Interviewer: The starting design is a 91-residue helical minibinder, and its target is an expansin-like EG45 domain-containing protein from leotiomyceta.

Target: MLTILPFTAFLGLAAAQTYKASFTKYGAGDSFGSPNCNTKTAACGFYTQPGYSAAVSQNLFGVGPGAGAGPACGTCWKVTANTDSSGNRLSNAGNSIVVQVNNLCPAQGNPLCSQNGLSGTNQYGTNVNFDLCSDSGAAGALFGNSGVGLAVGTATKVSCS

Starting design: MEYILKRLSPEVQKKLRRIDELVERLFKKHKLKTLTPKDLERIKDDPDFQEVVRIQEELLEAHKGDAKVVGSIKNYLQEIALSNIEKYKNQ

Structure prediction before any mutation:
């Protein structure tokens, strides 16, 4: 009968799996007074499993503050850092890690996280922002000794397993 | 993706677990490594494939007014696809 299921719809594979992304960091001891993001309940309602975690811009997270877990909660992403905020190649360009989304970077008051949909961009021309939980080790692993507080690169959705 | 699955109703979870089972059977039976258009054309008449399509359409139609639930279902379906591609890439 209906055997011509469009390839692009099967198992949700129609959407782009790679976004241009910016990367920042948060966690205990940052200049914003953030709590330890590895031991506090995040917007997704769970702590990080063994591994790296991140908050994502509201356009990817799928809901705003106070609405609990969004559809991106629990998804895993290979994130790759390529340039600094000025567009200069990082000394460790191409460095990548896998992070799990467990938190929201709200759009209000956060220009890096206020993109209008997934085709909109922030001031660095990126469709999404990943705010890496430093307490999970994610920021140290991605930025390494590059000395930056912001990087630009890509985020590709991957299996968590 | 366990955390997303836990937030869905037990009935939705059961259907997603059935899809997971059927997709893995399709990968094994047809020696799939990917899910390209050629792969889908090769398996289109397999009853397991047709059951996956039926359940997927049922889930999405049943929740089409709830973007949060639909988004969660789609993300879990993508996890099923991506995990099987990774698991069987070398078969």
């Amino acid at each position: 009968m209906l055997t011509i299921l469009p390839f692009t719809a099967f198992l949700g594979l129609a959407a782009a799996q790679t976004y241009k992304a910016s990367f920042t960091k948060y966690g205990a001891g940052d200049s914003f007074g953030s709590p330890n993001c590895n031991t506090k309940t995040a917007a997704c309602g769970f702590y990080t499993q063994p591994g790296y975690s991140a908050a994502v811009s509201q356009n990817l997270f799928g809901v705003g503050p106070g609405a609990g877990a969004g559809p991106a909660c629990g998804t895993c992403w290979k994130v790759t850092a390529n340039t600094d905020s000025s567009g200069n190649r990082l000394s460790n360009a191409g460095n990548s890690i896998v992070v799990q989304v467990n938190n929201l970077c709200p759009a209000q008051g956060n220009p890096l996280c206020s993109q209008n949909g997934l085709s909109g961009t922030n001031q660095y021309g990126t469709n999404v922002n990943f705010d890496l939980c430093s307490d999970s080790g994610a920021a140290g692993a991605l930025f390494g000794n590059s000395g930056v507080g912001l990087a630009v690169g890509t985020a590709t959705k991957v299996s968590c397993s | 993706m366990e955390y997303i699955l836990k937030r869905l109703s037990p009935e939705v979870q059961k259907k997603l677990r059935r899809i997971d089972e059927l997709v893995e059977r399709l990968f094994k039976k047809h020696k799939l490594k990917t899910l390209t258009p050629k792969d889908l054309e090769r398996i289109k008449d397999d009853p397991d494939f047709q059951e996956v399509v039926r359940i997927q359409e049922e889930l999405l139609e049943a929740h089409k007014g709830d973007a949060k639930v639909v988004g969660s279902i789609k993300n879990y379906l993508q996890e099923i696809a991506l995990s099987n591609i990774e698991k069987y890439k070398n078969q």

How does it sit?

Designer: Every structure and binding outcome here is computed, not measured. Binder helices 2 to 5 gather around the target's hydrophobic N-terminal loop, especially F10 and L11. Helix 5 also runs past target P71 and K157 to C160, while helix 1 lies against target F46, A69 and C73.

Interviewer: What happens in the opening round, with F49W/L82P?

Designer: Binder F49 rests on target F10, and binder L82 on target K157, V158 and S159. Predicted binding is weaker, and no reliable pose emerges. Proline probably disrupts helix 5, though tryptophan could also crowd its site. The starting design stays.

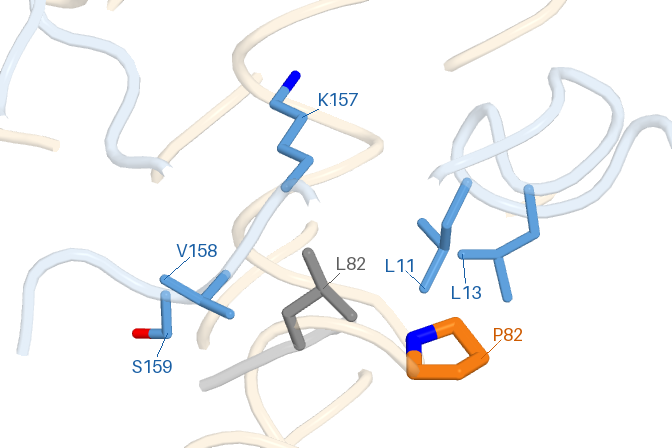
L82P, overlaid on the earlier pose near target K157, V158 and S159, with the old side chain gray, the new one orange and target residues blue. These views use one predicted model apiece and draw its polar contacts as dashes; a bond that most other predictions lack is treated as absent in the text.

Interviewer: And S72M?

Designer: Binder S72, in helix 5, only grazes target P71. The mutation is expected to enhance affinity. Methionine settles against the proline ring, and binder Y3 gains contact with target C44. A longer nonpolar side chain probably covers surface that serine can hardly reach. This becomes the best design so far.

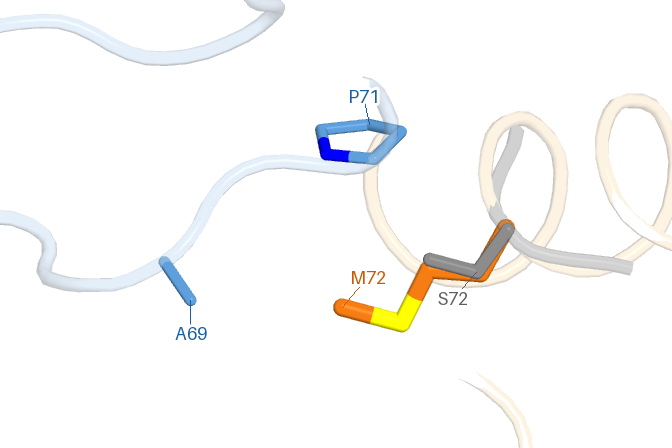
S72M beside target A69 and P71.

Interviewer: What about I4L/G71K/Q78E/S83Y?

Designer: Binder I4 touches target C73, while binder G71 and S83 skim target P71 and S159, respectively. Binder Q78 hydrogen-bonds to target K157 and the backbone of L11 and G12. The predicted effect is negative. Binder L4 meets target G74, K71 meets target P71, and Y83 meets target S161. Binder E78 forms a salt bridge with target K157 but loses the backbone bonds, a possible cost that the new contacts don't repay. The set is dropped.

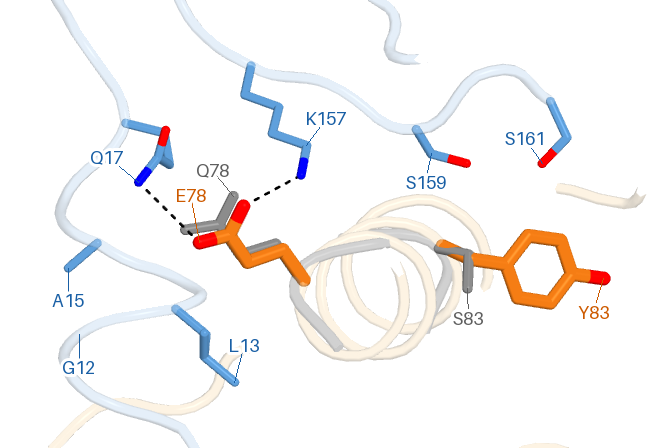
Q78E and S83Y with target Q17, K157, S159 and S161.

Interviewer: How does I19V/L40M/Q56N/E79S fare?

Designer: Binder I19 brushes target L11, and binder L40 sits on target F7 and F10. Binder Q56 hydrogen-bonds to the backbone of target A9 and L11, and binder E79 to target S159 and C160. Predicted binding is far weaker, with no dependable pose. The shorter polar side chains may fall short of their partners, but no mutation is isolated, and none is kept.

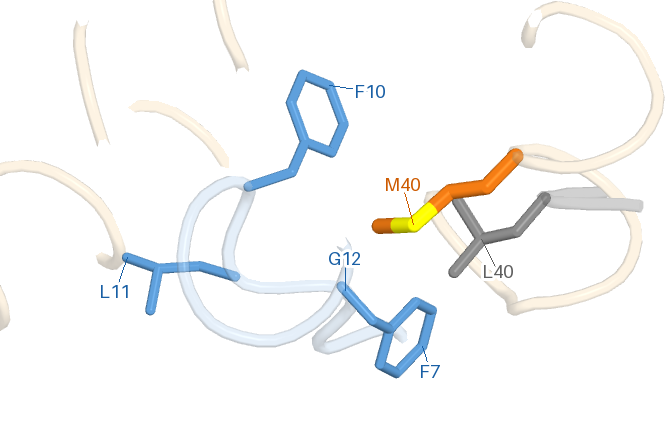
L40M near target F7, F10 and L11.

Interviewer: Next is Q78E/S83T.

Designer: Binder Q78 links the target's N-terminal loop to K157, and binder S83 hardly reaches target S159. The pair is predicted to weaken binding. Binder E78 makes the salt bridge and T83 hydrogen-bonds to target S159, but the pose shifts. The backbone bonds at binder position 78 disappear, as does packing on target L11, L13 and C73 by other residues. Those losses may outweigh the gains, and the pair is discarded.

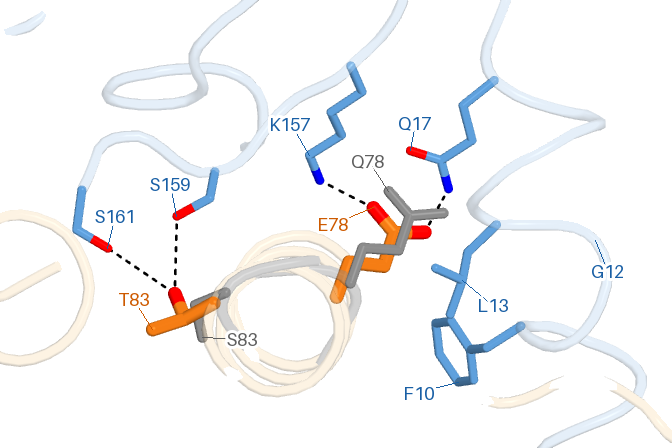
Q78E and S83T with target L13, Q17, K157 and S159.

Interviewer: And K74E/Q78E?

Designer: Binder K74 has no stable contact, and Q78 holds target L11, G12 and K157. This is expected to reduce affinity. Binder E74 grazes target L11, while E78 keeps the backbone bond to it and pairs with target K157. The bond to target G12 goes, along with binder I4's contact with target C73, but the cause is unclear. The S72M design remains the best so far.

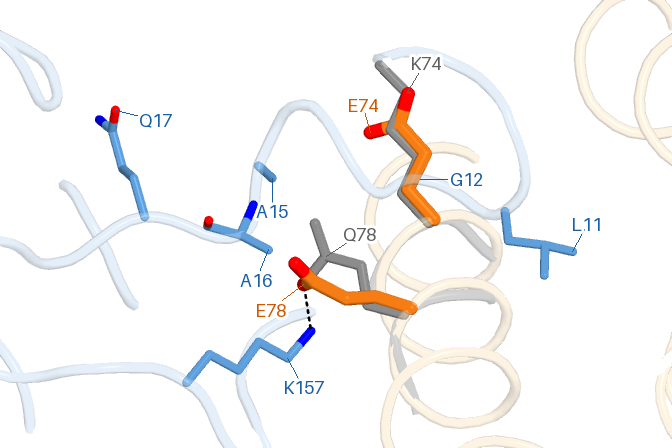
K74E and Q78E near target L11, G12 and K157.

Interviewer: What does L40I/L77I do?

Designer: Binder L40 lies on target F7 and F10, and binder L77 on target L11. Predicted binding is essentially unchanged. Binder I40 makes only faint contact, while I77 reaches both target F10 and L11. Gains and losses around the loop seem to cancel, and the leucines stay.

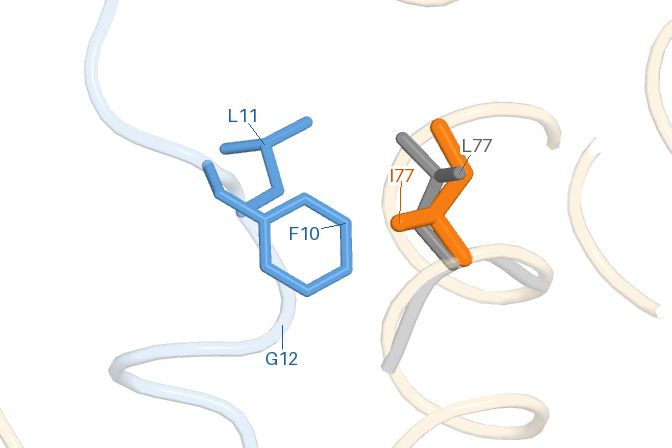
L77I beside target F10, L11 and G12.

Interviewer: Then I4N/E57F/N75F/L77Y?

Designer: Binder I4 contacts target C73, E57 skims the target's N-terminus, and L77 covers target L11. Binder N75 touches target T75 and hydrogen-bonds to target K157 and the P71 backbone. The predicted effect is strongly negative, and the binder finds no convincing placement. Phenylalanine cannot make asparagine's side-chain hydrogen bonds, and the new rings may crowd the interface, though the blame can't be divided. Nothing carries forward.

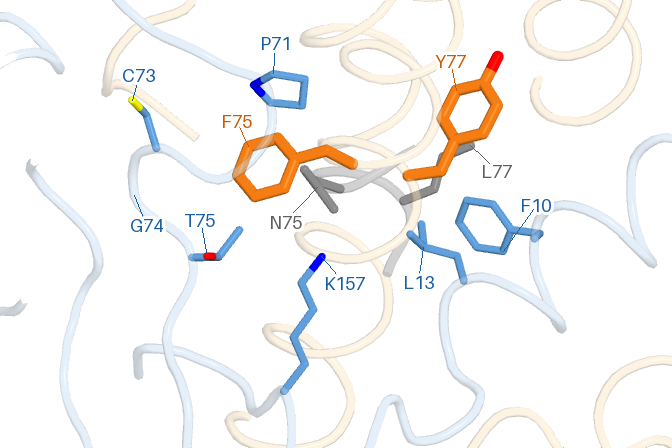
N75F and L77Y near target F10, P71, T75 and K157.

Interviewer: How about I19V/F49V/V52L/L77I?

Designer: Binder F49 and V52 press on target F10. Binder L77 contacts target L11, which binder I19 just brushes. Predicted binding is weaker. Binder I77 again reaches both target residues, but V19 and V49 make no steady contact, and L52 only grazes target L11. The likely cost is a looser pocket around target F10, so the set is left behind.

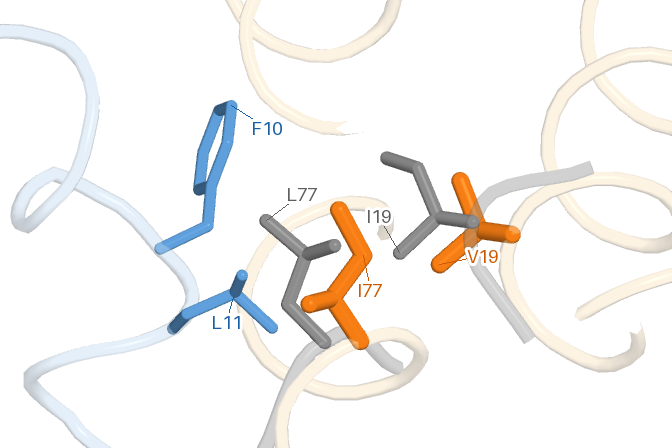
L77I and I19V with target F10 and L11.

Interviewer: And I19A/L35R/L40A/R54P?

Designer: Binder L35 covers target F10 and L13, and binder L40 covers target F7 and F10. Binder I19 is marginal at target L11, and binder R54 has no lasting contact. These mutations are expected to reduce affinity sharply, and the pose becomes uncertain. They shrink hydrophobic side chains, put a charge by the nonpolar loop and place proline in helix 4. Any of that could be responsible, and none is retained.

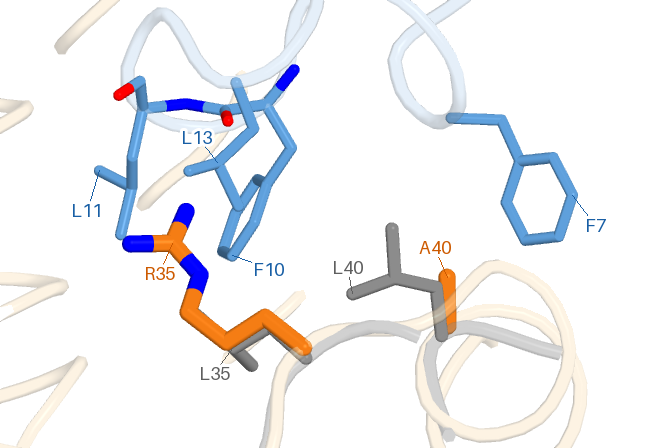
L35R and L40A, overlaid on the earlier pose near target F7, F10, L11 and L13.

Interviewer: What happens with K68V/Q78E?

Designer: Binder K68 touches target V63 and hydrogen-bonds to the backbone of target A67 and A69. Binder Q78 still bonds to target L11, G12 and K157. The pair is predicted to strengthen binding. Binder V68 sits lightly by target V63, A69 and P71, and binder M72 gains target A69. Binder E78 makes its salt bridge while keeping the L11 backbone bond and packing on target G12. Valine may suit that nonpolar patch, but Q78E is never tried alone, so the credit is shared. This is now the best design so far.

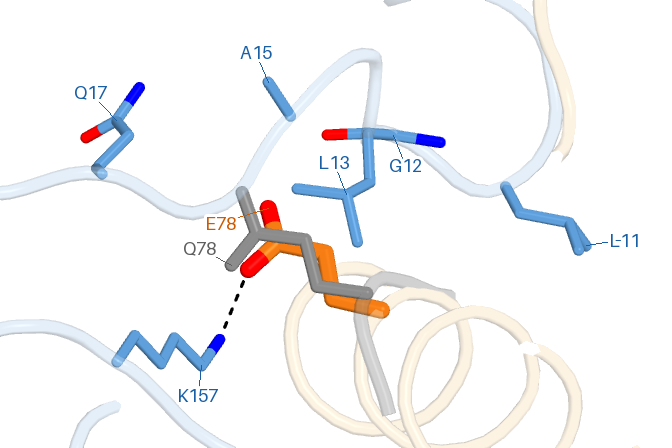
Q78E with target L11, G12 and K157.

Interviewer: Next, Y3E/E79D.

Designer: Binder Y3 leans on target F46, and binder E79 hydrogen-bonds to target S159 and the C160 backbone. The predicted effect is negative. Binder E3 still touches target F46, but the shorter D79 keeps only the C160 bond. Some packing on target F7, F10 and L11 also goes. Leaving target S159 without that bond may contribute, and the pair is set aside.

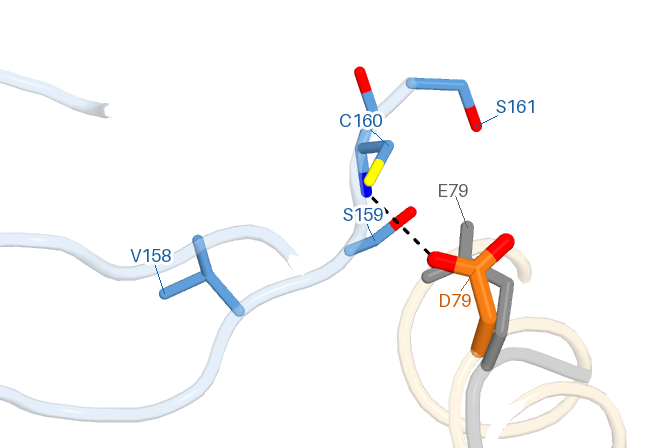
E79D beside target S159, C160 and S161.

Interviewer: And Y3E/R7F/E79D/S83T?

Designer: Binder Y3 and E79 start with those same contacts. Binder R7 touches target A69 and bonds to the target's C44 backbone, while binder S83 skims target S159 and S161. Predicted binding is much stronger. Binder T83 hydrogen-bonds to both serines, plausibly replacing what D79 gives up. Binder F7 rests on target A69, E3 bonds to target Q100, and K6 gains the target's G45 backbone, although binder E78 loses its backbone bond. Compared with the previous round, adding R7F/S83T makes the difference, but their shares are unknown. The whole set enters the best design so far.

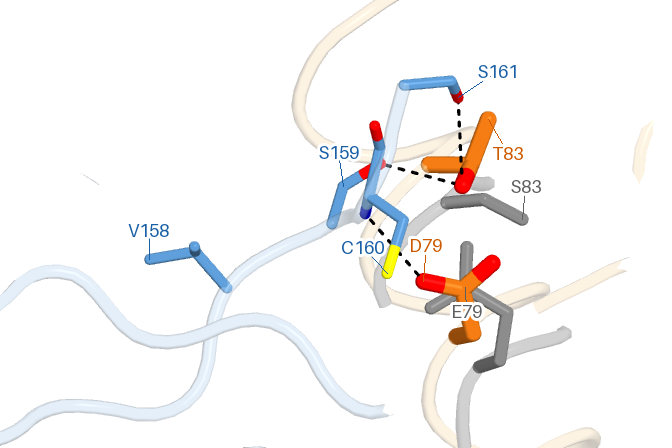
E79D and S83T with target S159, C160 and S161.

Interviewer: What about K6E/N75K?

Designer: Binder K6 bonds to the backbone of target G45, and binder N75 links target P71, T75 and K157. The mutations are predicted to weaken binding greatly, leaving no trustworthy pose. A lysine could repel target K157. More generally, both replacements tried at binder position 75 are bulkier and may break its hydrogen bonds, though neither is tested alone. The pair is dropped.

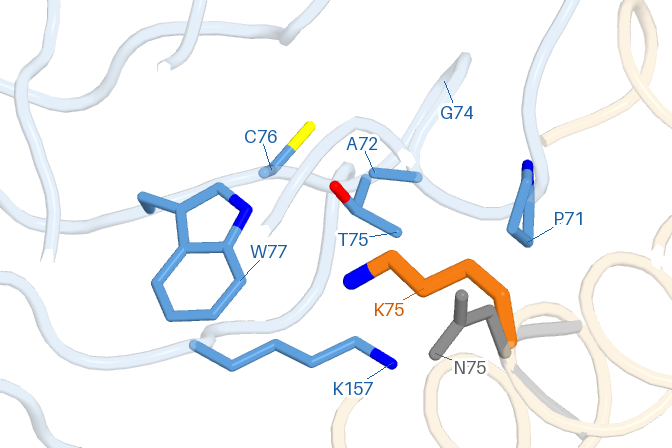
N75K, overlaid on the earlier pose near target P71, T75 and K157.

Interviewer: And D45N/K74E?

Designer: Neither binder residue has a steady target contact. The pair is expected to enhance affinity. Binder N45 stays out of contact, and E74 only brushes target L11 and G12. Elsewhere, binder V23 and V53 regain target L11 and F10, and binder E78 recovers its backbone bond. The effect may be indirect, and the contacts don't explain why K74E fares differently in this company. This becomes the best design so far.

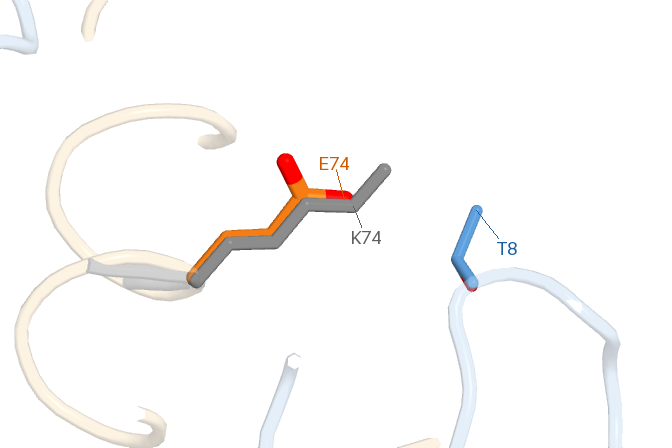
K74E with target T8.

Interviewer: What does L60R do?

Designer: Binder L60, in helix 4, scarcely reaches target T8. Predicted binding is about the same. Arginine touches it just as lightly, and binder Q56 gains contact with target F10. The position seems peripheral, and leucine stays.

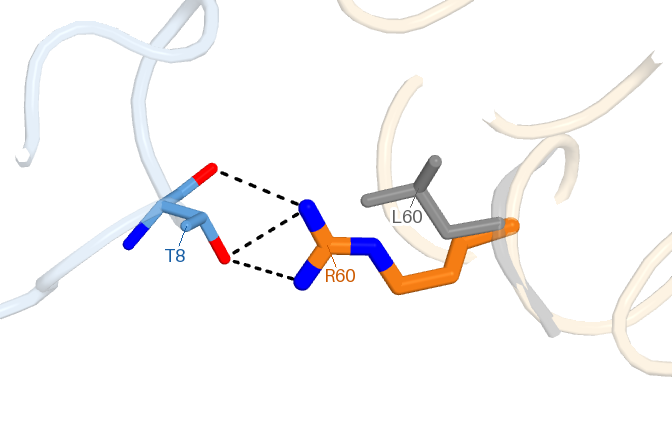
L60R beside target T8.

Interviewer: Which design is best overall?

Designer: The one carrying Y3E/R7F/D45N/K68V/S72M/K74E/Q78E/E79D/S83T. Its predicted binding is far stronger than the start's, and its interface is modelled with confidence.

Final design: MEEILKFLSPEVQKKLRRIDELVERLFKKHKLKTLTPKDLERIKNDPDFQEVVRIQEELLEAHKGDAVVVGMIENYLEDIALTNIEKYKNQ

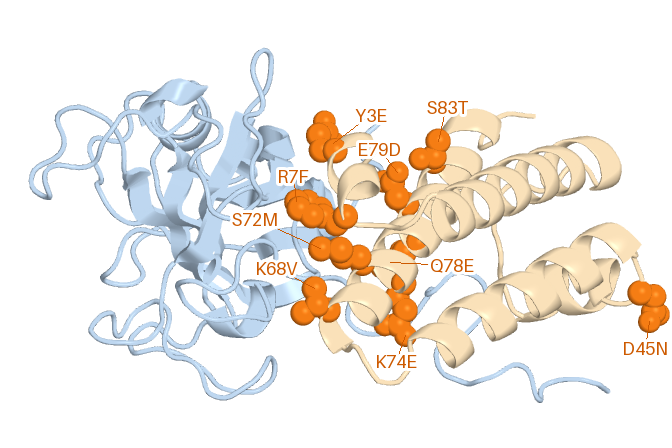
The final complex, with the target pale blue, the binder pale orange and side chains that differ from the start as orange spheres.

Interviewer: So what does this target want from a binder?

Designer: The predictions favor a hydrophobic pocket for target F10, L11 and L13, built from binder V23, L35, L40, F49, V52, V53, L77 and A81, with binder Q56 bonding to the loop's backbone. They favor nonpolar side chains at binder positions 7, 68 and 72, over target A69 to P71. Only methionine at 72 is supported by a lone mutation.

Around target K157, they favor binder N75 as a compact hydrogen-bonding partner and L82 for packing, with E78's salt bridge paying off only in some combinations. Binder D79 and T83 work as a polar pair for target S159 to S161, while binder E3 and K6 bond to target Q100 and G45.

Judging from combined mutations, the predictions argue against proline in the helices, bulky replacements at binder position 75, shortened hydrogen-bonding side chains with no neighbor to compensate, and shrinking or charging the pocket around target F10.